Reading substitutions in a minibinder against a GIY-YIG protein

The target is a bacterial GIY-YIG domain-containing protein.

Target sequence: MARGGYTYIMTNKAHGVLYIGVTANLAARVLQHRNGTGSTFCKRYGLTCLVLVEPHDDMTLAIARKKALKVWKREWKIRLIEGSNPDWRDLSDLIA

Starting binder sequence: SLEKEVRKKIKKDFSSQKEKRAFLASIIAEIYRENPKLAARLIKAVNKMDDKDFDKVFVKVMIIIYKENPDIDFGDDDGGGDDDDDDQ

Predicted structure:
């Protein structure tokens, strides 16, 4: 169990729309996104699949990582996802 | 001046020295992904800097980032970090 925070990415499909988030409680936040109560952006585009999870020792580090990822080109974010999750599997079953 | 405006924006966008240092480390690691030994040396070098010297470097980096991303919105923290990320 992480004591700090998570940087994570939601999508609707392989190479789909990407949402970068940060949270102290990943399971609860992913459930909110899947139920349409998490973010307006995730609801609008149906972003229900968790495809990247990066645990961090604290929320400051998780937030810094999110901000760095927002600077990255889309191609670089796709490379990051595929480095650990080449099949774009929904990882939400692994975090329950 | 541009530098003054960027320093003001940095104070708005980043809340601590720890956050700025972690952000820059992630940026350096990606920029130099093809030369991980160089990336590690650069990250170590900037992390050895005191806050004053680090902030001078950080301002120079952020001038470039804000120029290349004039509408960037880093979003908010846990529990509602709504993000207008398109599919960049």

Every structure here is a computer model of binder and target together, and every outcome is predicted from those models, not measured.

Q: What happens with leucine in place of the binder's Glu19 and asparagine in place of Asp55? Glu19 lies against the target's Thr60 and Ala64 and forms a salt bridge with Lys67, while Asp55 makes no lasting contact.

A: The calculation disfavors this mutant. Leucine keeps the packing and adds the target's Ile63, but it cannot pair with a charge. Since Asn55 stays off the interface, the lost salt bridge is the likelier cause.

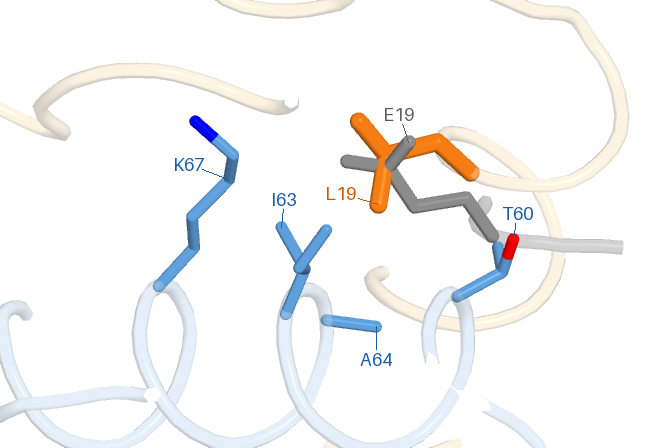
Leucine in place of Glu19 beside Thr60, Ile63, Ala64 and Lys67, with the old side chain gray, the new one orange and target residues blue. In every panel, a dashed line is a polar contact in that particular model; the text goes by what most predictions agree on, which may be fewer bonds.

Q: What about phenylalanine in place of Lys18, arginine in place of Glu19 and threonine in place of Ile65? Lys18 pairs with the target's Asp58, Glu19 with its Lys67, and Ile65 rests on its Val71.

A: By the model, binding is far less likely. No reliable arrangement of the complex emerges, so new contacts cannot be read. Removing both charge pairs and a hydrophobic contact together may be too much.

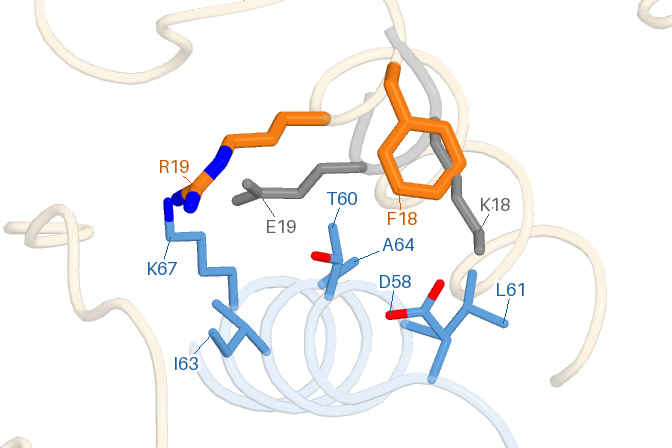
Phenylalanine in place of Lys18 and arginine in place of Glu19, near the target's Asp58, Thr60 and Lys67.

Q: How does the binder fare with alanine in place of Gly75 and serine in place of Gly80? These loop glycines only graze the target, the first at Lys66 and Lys70, the second at Arg29.

A: The prediction is essentially unchanged. Ala75 brushes the target's Lys66 and Ser80 finds no steady partner, suggesting room for small side chains here.

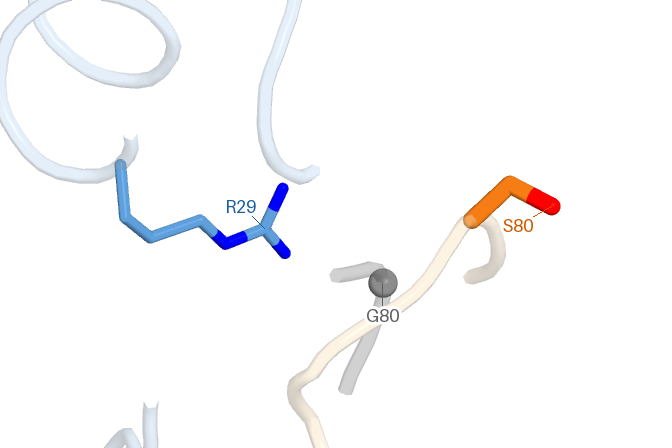
Serine in place of Gly80, with the target's Arg29.

Q: And asparagine in place of Asp78, with proline in place of Asp85? Asp78 skims the target around Thr23, and Asp85 around Leu18 and Lys70.

A: The calculation has no real preference. Asn78 makes no lasting contact and Pro85 remains marginal, so neither original charge seems essential.

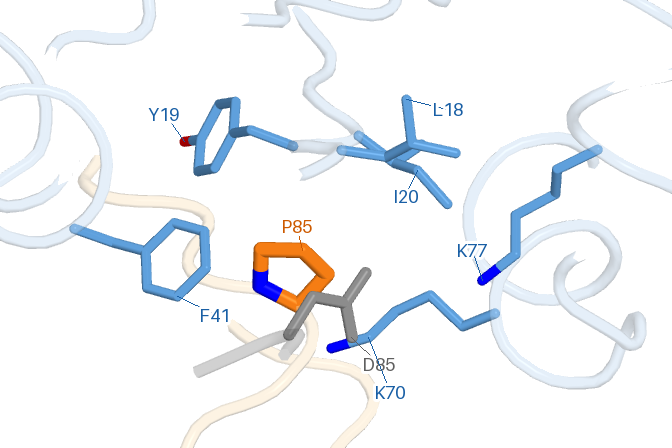
Proline in place of Asp85, near the target's Leu18, Phe41 and Lys70.

Q: What follows from asparagine in place of Glu30, and glutamate in place of both Phe74 and Gln88? Glu30 packs against the target's Trp72 and Trp76 and pairs with Arg79. Phe74 covers the target's Lys67 and Val71, while Gln88 hardly makes contact.

A: This mutant is strongly disfavored by the calculation. Asn30 retains only Trp72, Glu74 lets go, and Glu88 just brushes the target's Tyr45. The binder's Phe23 and Ile27 also leave Val71. Weakened hydrophobic packing is a plausible cause, though no substitution is isolated.

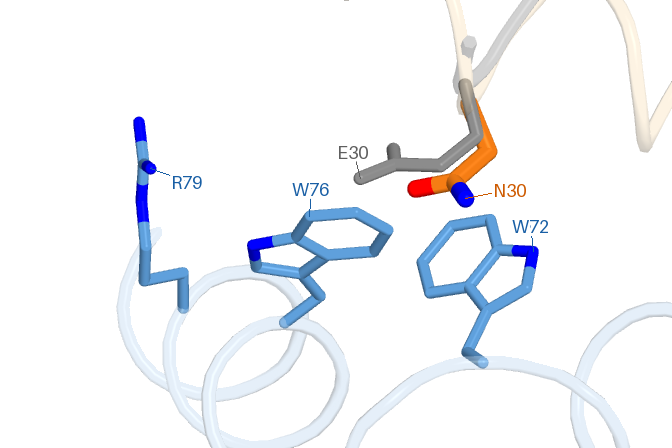
Asparagine in place of Glu30, with the target's Trp72, Trp76 and Arg79.

Q: What if alanine goes in place of Lys18, asparagine in place of Asp77 and tyrosine in place of Asp82? Lys18 bridges to the target's Asp58 and lies along Thr60 and Leu61. Both aspartates touch the target only lightly.

A: The model makes this one less likely to bind. Asn77 settles against the target's Ile63 and Tyr82 grazes Lys70, but Ala18 scarcely reaches Thr60. Losing lysine's charge and length probably outweighs the new packing.

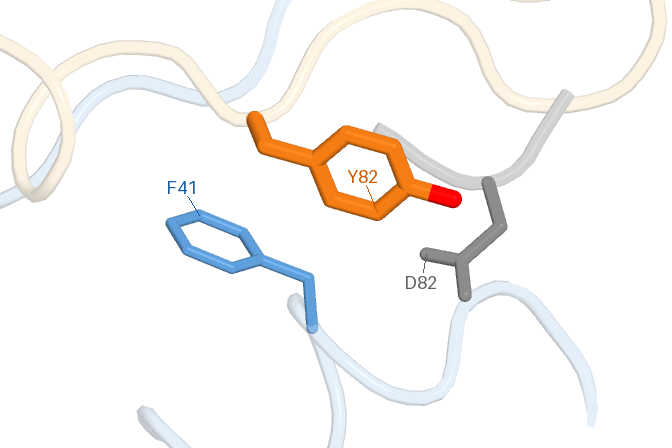
Tyrosine in place of Asp82 near the target's Phe41, with the old binder overlaid on the new pose.

Q: How about arginine in place of Ile72 and glutamate in place of Asp85? Ile72 sits on the target's Val71, and Asp85 makes only glancing contacts.

A: Binding becomes much less likely, by the model. Arg72 trades Val71 for packing and a backbone hydrogen bond with the target's Lys70, while Glu85 has no steady partner. As position 85 tolerated proline, suspicion falls on putting a positive charge where a hydrophobic residue sat, beside target lysines.

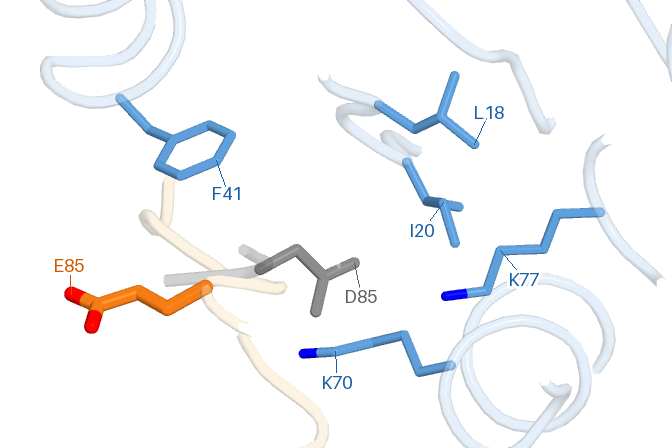
Glutamate in place of Asp85, near the target's Phe41, Lys70 and Lys77.

Q: What comes of proline in place of Asp78 and aspartate in place of Gly80? The originals lightly touch the target near Thr23 and Arg29, respectively.

A: The calculation rates the mutant about level with the current lead, still the starting design. Pro78 grazes the target's Met59 and Asp80 its Thr23, probably too faintly to matter.

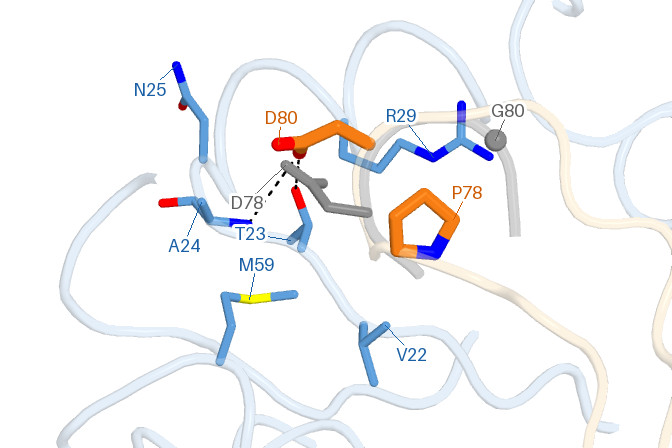
Proline in place of Asp78 and aspartate in place of Gly80, near the target's Thr23, Arg29 and Met59.

Q: What does glutamate do in place of both Ala29 and Asp78? Ala29, on the binder's second helix, has no steady partner, and Asp78 skims the target around Thr23.

A: The calculation favors this mutant, and both substitutions carry forward in the current lead. Glu29 forms a salt bridge with the target's Arg65 and packs against Trp72, while Glu78 rests on Thr23. The binder's Ser26 and Glu30 gain hydrogen bonds, although Glu30 loses its pairing with the target's Arg79. Glu29 looks the larger contributor, reaching partners that alanine could not, but the two are not tested separately.

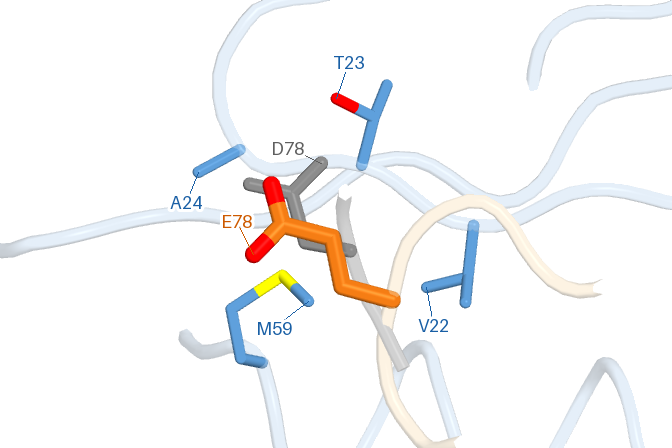
Glutamate in place of Asp78, with the target's Val22, Thr23, Ala24 and Met59.

Q: What about valine in place of both Ile27 and Asp84, with tyrosine in place of Asp87? Ile27 packs against the target's Ala68 and Val71, Asp84 is free, and Asp87 pairs with the target's Lys77.

A: By the model, it is less likely to bind than the current lead. Val27 only just reaches Ala68, Val84 makes glancing contacts, and Tyr87 loses the salt bridge. Valine may be too short to fill the space at 27.

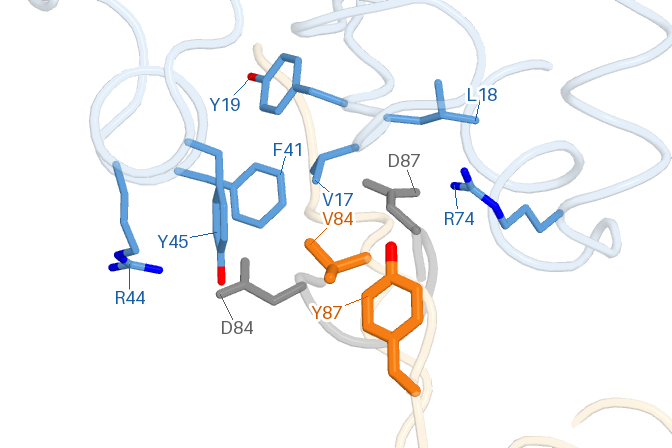
Valine in place of Asp84 and tyrosine in place of Asp87, near the target's Leu18, Phe41 and Arg74.

Q: How does the binder take methionine in place of Glu34, tryptophan in place of Phe74 and phenylalanine in place of Gly81? Phe74 packs against the target's Lys67 and Val71, while Glu34 grazes its Trp76 and Gly81 its Tyr19.

A: The predicted outcome hardly moves. Trp74 preserves the old contacts, Met34 packs against Trp76, and Phe81 engages the target's Ile20, Lys66 and Lys70. However, the binder's Phe14, Glu19 and Phe23 each give up some packing, which may cancel the gains.

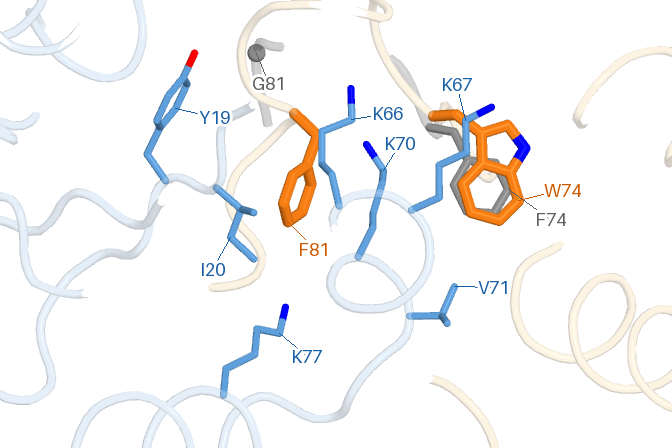
Tryptophan in place of Phe74 and phenylalanine in place of Gly81, near the target's Ile20, Lys66, Lys67 and Val71.

Q: And aspartate in place of Phe74, with glutamine in place of Glu78? Phe74 covers the target's Lys67 and Val71 and hydrogen-bonds through its backbone to Lys66. Glu78 rests on the target's Thr23.

A: This pair is disfavored by the calculation. The binder shifts, Asp74 merely brushes the target's Lys70, and Gln78 loses contact. Both acidic replacements at 74 now belong to poorer mutants, whereas tryptophan was tolerated, suggesting that the site wants a large nonpolar surface.

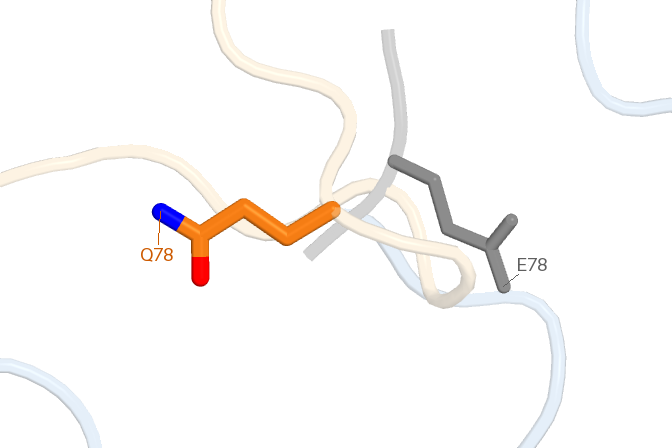
Glutamine in place of Glu78, with the old binder overlaid on the new pose and no target residue close enough to draw.

Q: What happens with alanine in place of Arg33 and asparagine in place of Asp87? Arg33 leans on the target's Trp76, and Asp87 pairs with its Lys77.

A: Binding is about as likely as before, by the model. Ala33 still meets Trp76, joined by the binder's Glu34, while Asn87 loses the salt bridge. That bridge seems dispensable, which strengthens the suspicion about valine at 27.

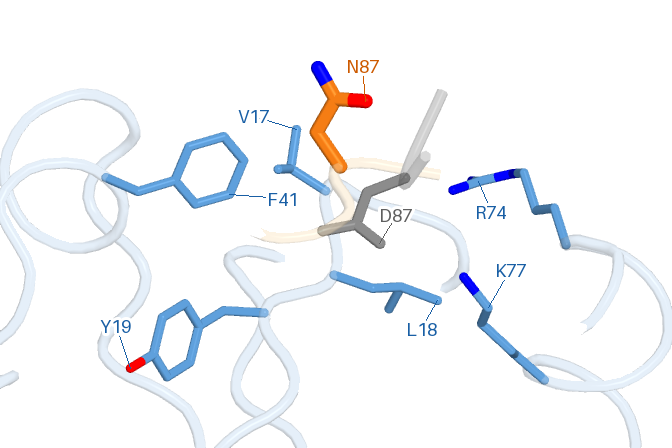
Asparagine in place of Asp87, near the target's Leu18, Arg74 and Lys77.

Q: What about proline in place of Ser26, and glutamate in place of both Asp77 and Asp84? Ser26 hydrogen-bonds to the target's Arg65 and, by a backbone bond, to Trp72. The aspartates make little or no contact.

A: The calculation strongly disfavors it. Pro26 packs against the target's Ala68 but makes neither hydrogen bond, and the binder's Glu29 loses its salt bridge. The new glutamates stay peripheral. Proline, lacking a hydroxyl and apt to distort helices, is the likely culprit.

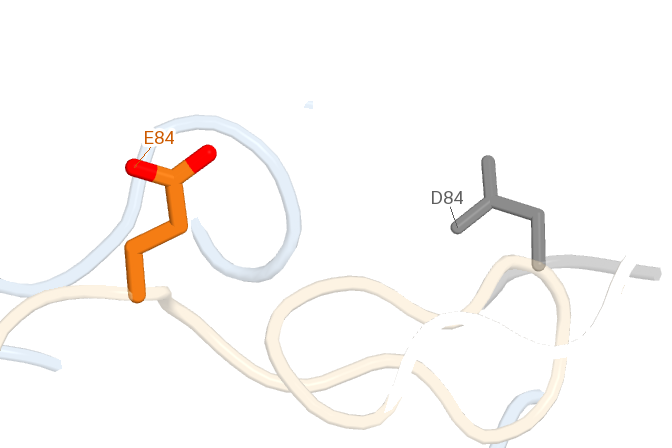
Glutamate in place of Asp84, with the old binder overlaid on the new pose and no target residue near enough to show.

Q: What comes of proline in place of Glu30, aspartate in place of Glu34 and serine in place of Gly75? Glu30 packs against the target's Trp72 and Trp76 and hydrogen-bonds to its Lys73 backbone. The other two only graze the target.

A: This mutant is more likely to bind, by the model, and becomes the current lead with all three substitutions. Pro30 keeps both tryptophan contacts, while Asp34 and Ser75 have no steady partners. Proline's nonpolar ring may suit the aromatic faces, but the contacts do not clearly explain the gain.

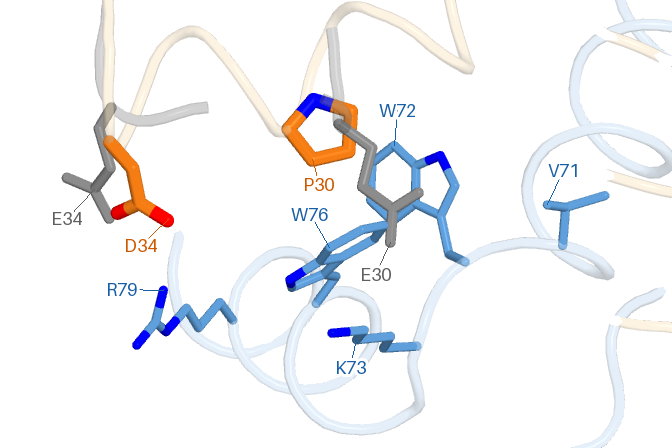
Proline in place of Glu30 and aspartate in place of Glu34, near the target's Trp72, Trp76 and Arg79.

Q: What if alanine returns in place of Glu29 and glutamate in place of Pro30, with asparagine in place of Asp73? Glu29 engages the target's Arg65 and Trp72, Pro30 its Trp72 and Trp76, and Asp73 makes a backbone hydrogen bond with its Lys70.

A: The calculation disfavors the change. Glu30 and Asn73 keep those contacts, but Ala29 makes none, the binder shifts, and its Ser26 loses the bond to Trp72. This supports a role for Glu29 without isolating it.

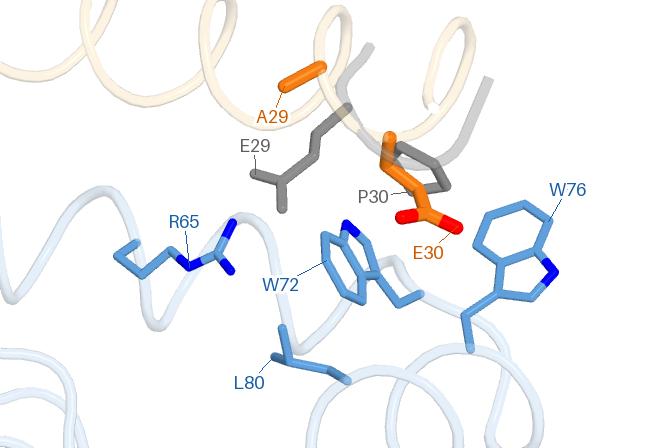
Alanine in place of Glu29 and glutamate in place of Pro30, near the target's Arg65, Trp72 and Trp76.

The best design overall carries Glu29, Pro30, Asp34, Ser75 and Glu78. The calculation favors it over the start and models its interface with confidence.

Final binder sequence: SLEKEVRKKIKKDFSSQKEKRAFLASIIEPIYRDNPKLAARLIKAVNKMDDKDFDKVFVKVMIIIYKENPDIDFSDDEGGGDDDDDDQ

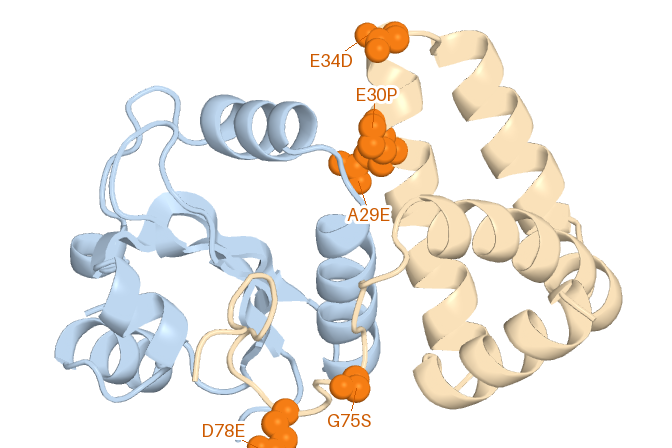
The final complex, with the target pale blue, the binder pale orange and side chains that differ from the start as orange spheres.

For this target, the predictions favor hydrophobic cover over its Ala68 and Val71, supplied by the binder's Phe23, Ile27, Ile65, Ile72 and an aromatic residue at 74. Around that core they favor matched charges: binder Lys18 with target Asp58, Glu19 with Lys67, and Glu29 with Arg65. They also favor a small hydrogen-bonding residue at binder position 26, and one at 30 that meets both of the target's Trp72 and Trp76.

The binder's acidic tail is more forgiving, although its Asp76 and Asp82 pair with target lysines in the final model. Since substitutions always came in groups, the cautions are inferences: avoid shrinking or charging the hydrophobic core, breaking the salt bridges at 18, 19 and 29, or placing proline at 26.